# Mutating an antibody Fv against a peptidoglycan binding-like domain

The target is a peptidoglycan binding-like domain-containing protein, or one domain of it, from unclassified Candidatus Omnitrophota. Its site combines helical surfaces with short loops, offering both hydrophobic and polar groups.

Target sequence: MSRIGQEASLDSQIGEVKQRLSVKQIQTALKNAGYFQGEVDGKMGKQTRQAIRDFQKANNLQVDGRVGKNTSKALLAYLENKVK

Starting Fv: VH: EVQLQESGPSLVKPSQTLSLTCSVTGDSVSNLDLSWIRKFPGNKLEYMGYIHFTGSTYYHPSLKSRISITRDTSKNQHYLQLSSVTTEDTATYYCANLSGQYWGEGTLVTVSA VL: DIVLTQSPATLSVTPGDSVSLSCRASQSVLFMLHWYQQKSHESPRLLIKYADILESGIPSRFSGSGSGTDFTLSINSVETEDFGMYFCQQSGNDPRTFGGGTKLEIK

Co-folded model of the target and the binder:
């Protein structure tokens, strides 16, 4: 089936290719999920890393503060604004 | 290891408030996202709501007018209150963490005159 | 609410058979689909998280696949301890919802 790009192009590729989220995307998803209160500035600072760990614990992921494949799969839902 | 245990009445009369306690060991309630889930006769499961580790709550829209989920960090307990119960609230009630790693044993609550 | 439709409702098998259980969502949940087992008089037990990640401590004969709206739980070589109810659950949209379940029973 063709990829038309009607959903975010990010969504259509997640199942077959490792997803790399930018720091701004990570911060946006964490803010939408309620774990990040800082500015979406694209900087992987202490507040962002702590929000990653809080998100990982709450979502039954390895709590390592790193956004790998499994953490990205969970964060993706919050980039599409499905919650609220 | 985190362990959860429900307690409360097994029989409640219609129009009363159902009050259940979830006792938590192995971690603080302030470090966990904790939820209440119920299983009706016929094996239908319903996610009732949860309290985030920050203290913010989410309630199923159909229950929002009748449900309260709270916690007490000094007792390390998590609570469900469901007001104005009817026989349709008869179910086994579970506390669980939000991601479903840890579940209590469940407690059957019957709503009957 | 996102409706999760599980099929079949009941699956009768002999130990040693391999089986697949279906869960279909009424709209996309991306990868936010989880599988639970529940035996009589027990609490649910998480098997698979985020469509295809095996929960720690779960036997490798369980696996999951799918994304979006169509999901599958596979059990390779069913063992006698595997009989019971299986539920899918989505966390992609609130309210979080469960499927109606599939009963796996001995033939």
């Amino acid at each position: 089936m063709s990829r038309i790009g009607q959903e975010a192009s990010l969504d259509s590729q997640i199942g077959e290719v490792k997803q790399r989220l930018s720091v701004k995307q990570i911060q946006t998803a964490l803010k939408n999920a309620g774990y990040f209160q800082g500015e979406v500035d694209g900087k992987m600072g202490k507040q962002t890393r702590q929000a990653i760990r809080d998100f990982q614990k709450a979502n039954n992921l390895q709590v390592d503060g790193r956004v790998g494949k499994n953490t990205s799969k969970a964060l993706l839902a919050y980039l599409e604004n499905k919650v609220k | 290891e985190v362990q959860l245990q429900e307690s409360g009445p097994s029989l409640v009369k219609p129009s009363q408030t159902l009050s259940l306690t979830c006792s938590v060991t192995g971690d603080s309630v302030s470090n966990l996202d904790l939820s209440w889930i119920r299983k009706f006769p016929g094996n239908k499961l319903e996610y009732m709501g949860y309290i985030h580790f920050t203290g913010s709550t989410y309630y199923h829209p159909s229950l929002k007018s009748r449900i309260s989920i709270t916690r007490d960090t000094s007792k390390n307990q998590h609570y469900l209150q469901l007001s104005s119960v009817t026989t349709e609230d008869t179910a086994t009630y579970y506390c669980a963490n939000l991601s479903g790693q840890y579940w209590g044993e469940g407690t059957l609550v019957t709503v009957s005159a | 609410d996102i409706v999760l439709t599980q099929s079949p409702a009941t699956l009768s098998v002999t130990p040693g058979d391999s089986v697949s259980l279906s869960c279909r969502a009424s709209q996309s949940v991306l990868f936010m689909l989880h599988w639970y087992q529940q035996k009589s008089h027990e609490s649910p037990r998480l098997l698979i998280k985020y469509a295809d990640i095996l929960e720690s401590g779960i036997p490798s004969r369980f696996s999951g696949s799918g994304s979006g709206t169509d999901f599958t739980l596979s059990i390779n070589s069913v063992e006698t301890e595997d009989f019971g109810m299986y539920f899918c659950q989505q966390s992609g949209n609130d309210p979080r919802t469960f499927g109606g379940g599939t009963k796996l029973e001995i033939k």

No design here has been made or assayed; all structures and outcomes are computed. Numbering runs sequentially along each chain. Binder residues are labelled VH or VL, and each step mutates the parent sequence, meaning the best design so far.

Initially, VH CDRs 1 and 2 meet target Y35, while VH CDR3 meets target N59 and N60. VL CDR1 lies against helical residues including target I14, L76 and A77, and VL CDR2 spans target N59, N60 and K73.

## Step 1: VH D33V/VL V29H

This variant is predicted to underperform the parent sequence by far. Valine cannot keep the hydrogen bond from VH D33 to target Y35, while histidine enlarges VL V29, which has no stable target contact. No reliable bound structure emerges, and either mutation could be responsible.

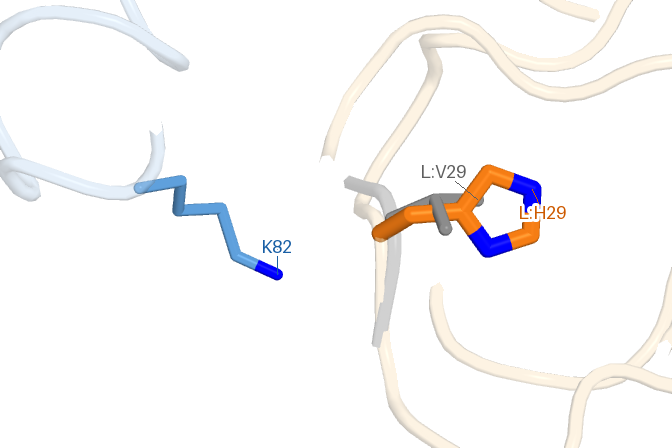
VL V29H near target K82, overlaid on the parent pose, with the old side chain gray, the new one orange and target residues blue. The close-ups each come from a single predicted structure, whose polar contacts are dashed; the text goes by what most predictions agree on, which may be fewer bonds.

## Step 2: VL N93D

The predicted effect of VL N93D is much weaker binding. The CDR3 asparagine only grazes target K82. Aspartate might seem a good partner for that lysine, but the variant finds no dependable pose, which so faint a contact does not explain.

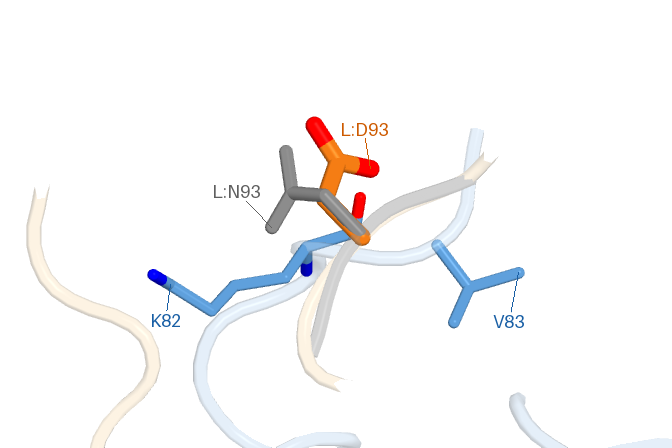
VL N93D overlaid on the parent pose, with target K82 and V83.

## Step 3: VL D52M

VL D52M is predicted to be strongly affinity-reducing. The CDR2 aspartate forms a salt bridge with target K73. Uncharged methionine cannot replace it, which plausibly explains why the variant has no convincing placement.

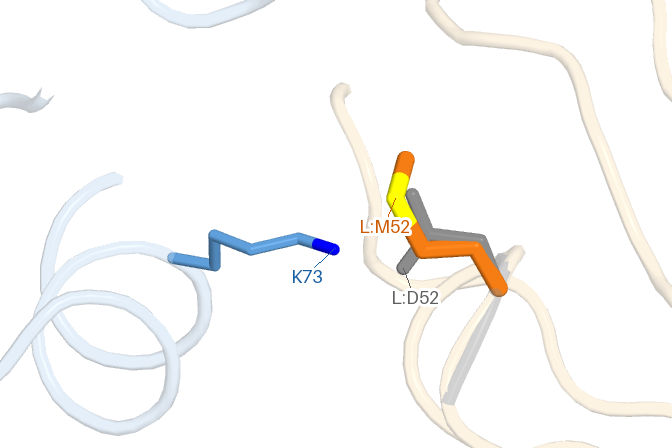
VL D52M overlaid on the parent pose, with target K73.

## Step 4: VL L30F

The VL L30F change hurts predicted binding badly. This CDR1 leucine rests against target A77 and E80. Phenylalanine stays hydrophobic yet yields no reliable complex, for reasons the contacts leave open.

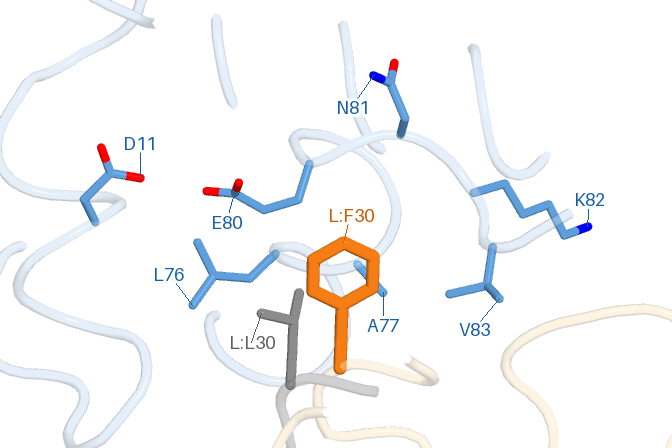
VL L30F with target D11, L76, A77 and E80 through V83.

## Step 5: VL L30G

The modelled grip of VL L30G loosens sharply, and its pose is uncertain. Glycine removes the side chain that meets target A77 and E80, probably costing packing and making the loop more flexible.

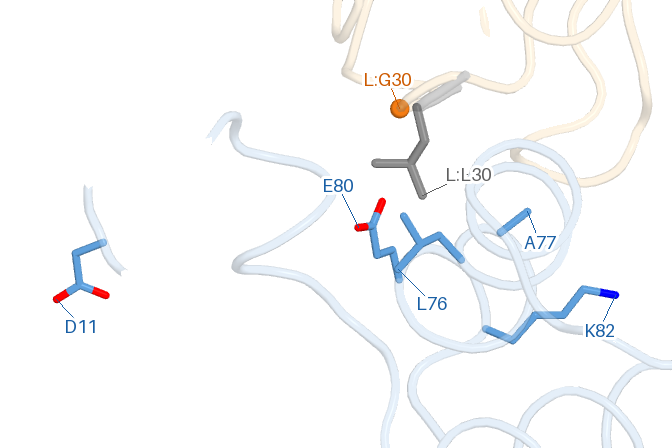
VL L30G with target D11, L76, A77, E80 and K82.

## Step 6: VH D33L

In predicted binding, VH D33L falls far below the parent sequence. Leucine roughly matches aspartate in shape but offers neither charge nor a hydrogen bond to target Y35. No trustworthy pose results, suggesting that this CDR1 position suits a carboxylate better than a hydrocarbon.

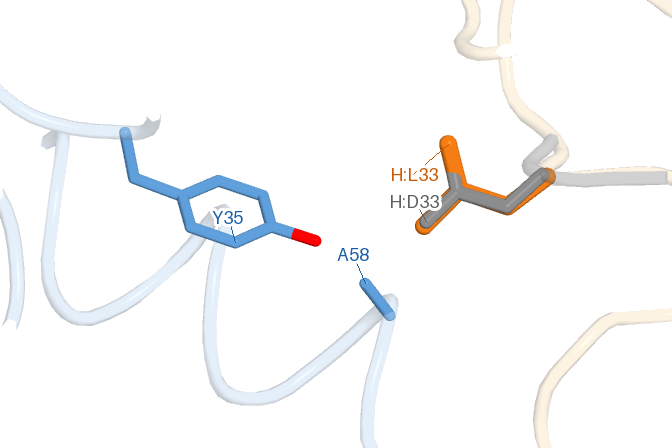
VH D33L overlaid on the parent pose, with target Y35 and A58.

## Step 7: VL G92F

Binding is expected to become much weaker with VL G92F. The CDR3 glycine scarcely reaches target K82, and the variant cannot be placed reliably. The ring may crowd the loop, or the backbone may need glycine's freedom.

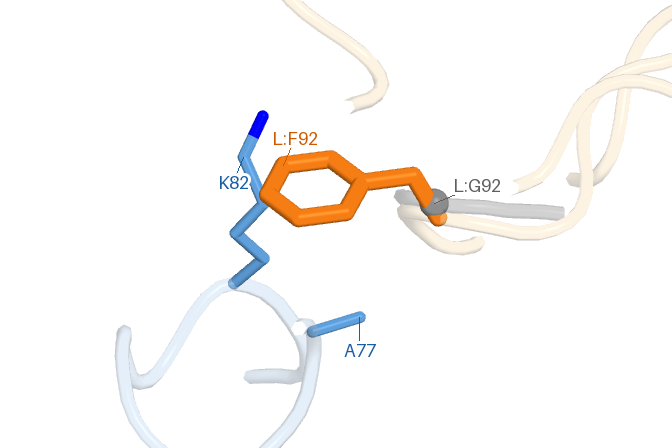
VL G92F overlaid on the parent pose, with target A77 and K82.

## Step 8: VH L32I/VL K49R

This pair is computed to be strongly affinity-reducing. VH L32 has no consistent target contact, whereas the framework residue VL K49 packs against target N60 and hydrogen-bonds to both its side chain and backbone. Arginine keeps the charge but changes the donor geometry. That may explain the lack of a settled pose, although the isoleucine cannot be ruled out.

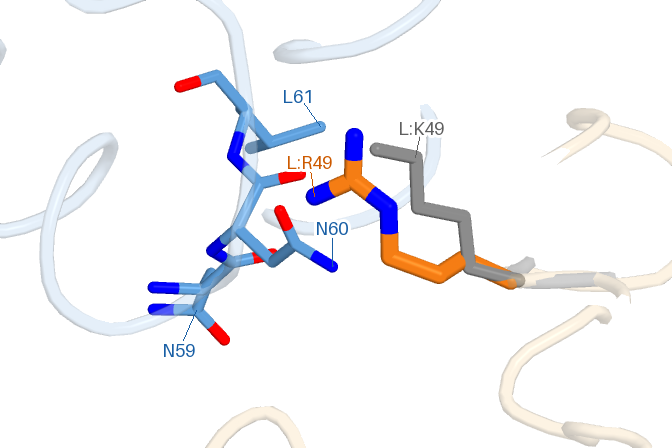
VL K49R overlaid on the parent pose, with target N59, N60 and L61.

## Step 9: VL M32N

VL M32N severely hurts modelled binding and leaves the pose unresolved. The CDR1 methionine covers target A77. Shorter, polar asparagine is probably a poor partner for that methyl group.

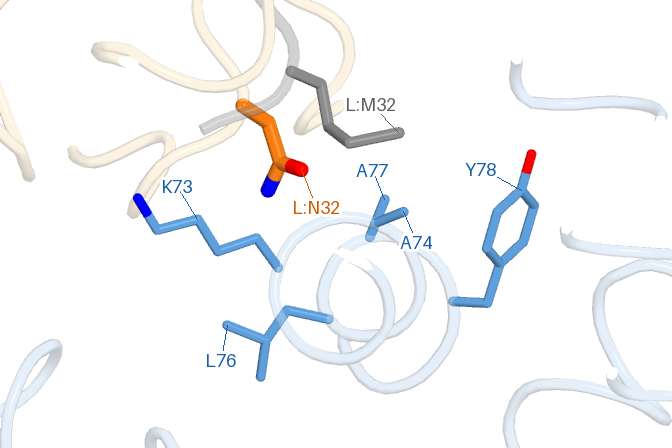
VL M32N with target K73, A74, L76, A77 and Y78.

## Step 10: VH F53I

The predicted grip of VH F53I tightens. Isoleucine packs against target Y35 as phenylalanine does, while neighboring VH H52 gains a hydrogen bond to the target A33 backbone and contact with target G34. The smaller side chain may let CDR2 settle against this loop. The mutation is carried forward.

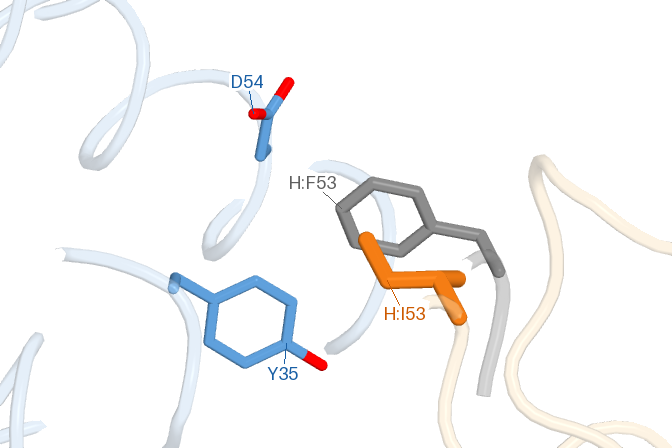
VH F53I with target Y35 and D54.

## Step 11: VL L30Y

The computed binding of VL L30Y parallels that of the parent sequence. Leucine now contacts target L76 and A77; tyrosine keeps both and adds target D11 and E80, without evident benefit. Size alone therefore seems not to explain the phenylalanine result, though the parent has also changed. Leucine stays.

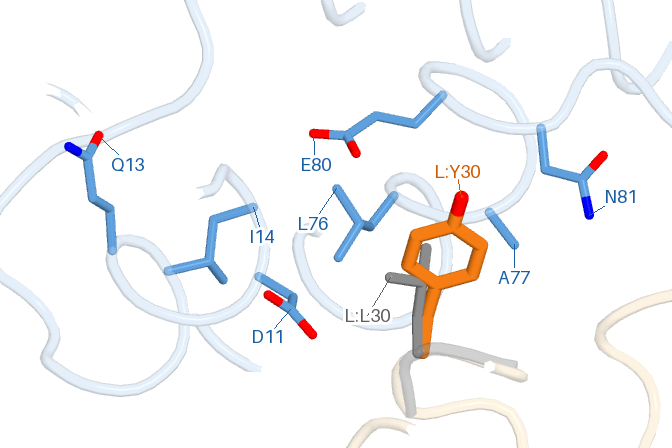
VL L30Y with target D11, Q13, I14, L76, A77, E80 and N81.

## Step 12: VH T54K

The predicted effect of VH T54K is stronger binding. Both threonine and lysine merely brush target G34. Meanwhile VH H52 loses its new contacts with target A33 and G34, and VH D33 loses its hydrogen bond to target Y35. The contacts do not account for the gain, but the lysine joins the parent sequence.

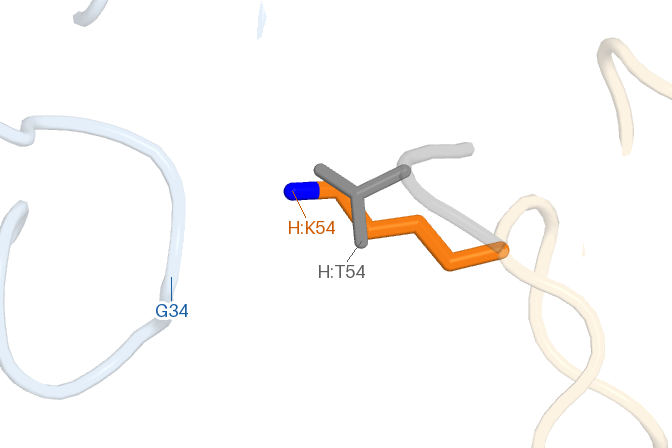
VH T54K with target G34.

## Step 13: VH G55R/S99A

VH G55R/S99A is predicted to be affinity-enhancing. Where CDR2 glycine has no lasting contact, arginine packs against target A33 and hydrogen-bonds to its backbone, as suits a long donor reaching a helix end. In CDR3, serine only skims target A58, N59 and N60, whereas alanine sits against target N59. VH K54 also gains contact with target Y35. Both mutations are kept, and their contributions cannot be separated.

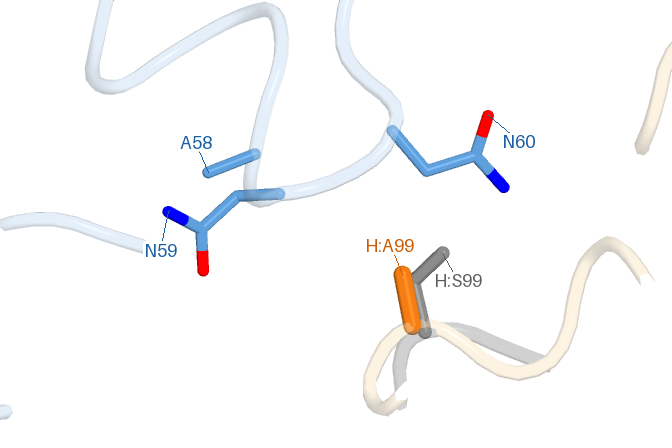
VH S99A with target A58, N59 and N60.

## Step 14: VH I53Y

The VH I53Y change hurts predicted binding. Isoleucine by now has no persistent target contact. Tyrosine packs against target Y35, but VH K54 loses its own contact there. Together with step 10, this suggests that an aromatic ring here hinders its neighbors. Isoleucine remains.

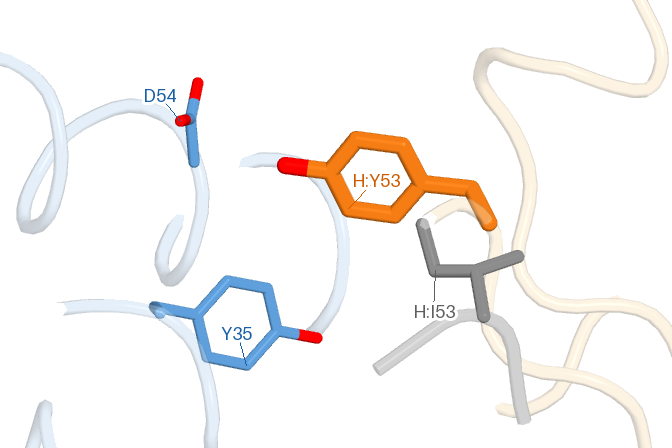
VH I53Y with target Y35 and D54.

## Step 15: VL L30Y

On the current parent sequence, the modelled grip of VL L30Y neither tightens nor loosens appreciably. Leucine touches target L10, I14, L76 and A77; tyrosine trades the first two for target E80. Adjacent VL F31 gains target G15 but loses target I14 and V17. The packing shifts without apparent advantage, so leucine is retained.

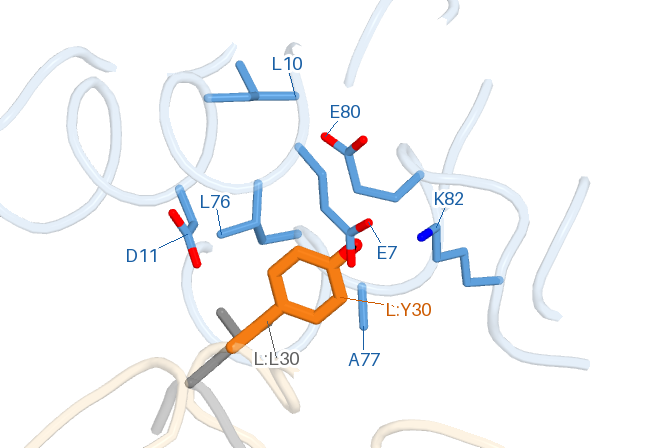
VL L30Y with target E7, L10, D11, L76, A77, E80 and K82.

## Step 16: VH D33S

VH D33S is predicted to underperform the parent sequence greatly, with no credible pose. Aspartate now only fringes target Y35 and A58, yet small, polar serine cannot replace it. Since its hydrogen bond disappears in step 12 despite a predicted gain, the carboxylate may instead matter for charge or loop shape.

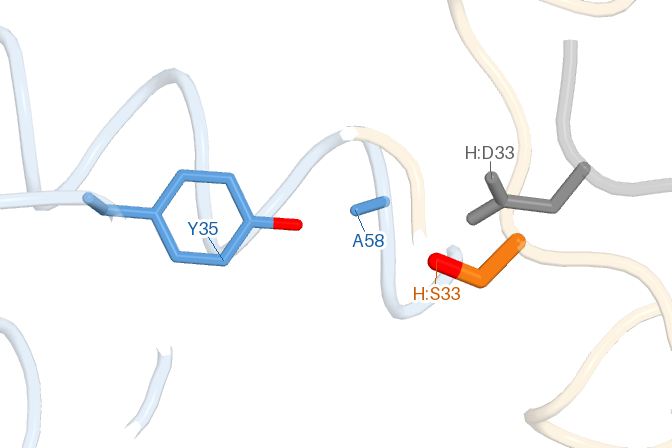
VH D33S overlaid on the parent pose, with target Y35 and A58.

## The resulting design

The best design carries VH F53I/T54K/G55R/S99A and an unchanged VL. Its predicted binding is far better than that of the starting Fv, with moderate confidence in the modelled interface.

Final Fv: VH: EVQLQESGPSLVKPSQTLSLTCSVTGDSVSNLDLSWIRKFPGNKLEYMGYIHIKRSTYYHPSLKSRISITRDTSKNQHYLQLSSVTTEDTATYYCANLAGQYWGEGTLVTVSA VL: DIVLTQSPATLSVTPGDSVSLSCRASQSVLFMLHWYQQKSHESPRLLIKYADILESGIPSRFSGSGSGTDFTLSINSVETEDFGMYFCQQSGNDPRTFGGGTKLEIK

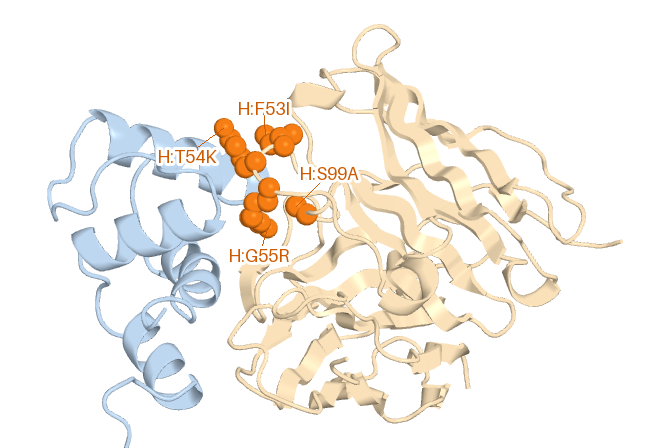
The final complex, with the target pale blue, the binder pale orange and side chains that differ from the start as orange spheres.

## What this target wants from a binder

The predictions favor hydrophobic side chains at VL L30, F31 and M32, together covering target L10, I14, V17, L76 and A77. Beside them, they favor the acidic VL D52 opposite target K73. Hydrogen-bonding groups serve target N59 and N60: VL Y50 binds the former's backbone, while VL K49, VL E55 and VH Q101 surround the latter. Several of these residues are never mutated, so their roles rest on modelled contacts alone.

Around target A33, G34 and Y35, the favored VH CDR2 keeps H52 and combines aliphatic I53 with long, basic K54 and R55. The arginine is supported only jointly with the small VH A99 against target N59.

The predictions disfavor replacing VH D33 or VL D52 with the neutral residues tried, and aromatics at VH 53. In VL they disfavor glycine or phenylalanine at 30, asparagine at 32, phenylalanine at 92 and aspartate at 93. A residue with little target contact is not necessarily free to change.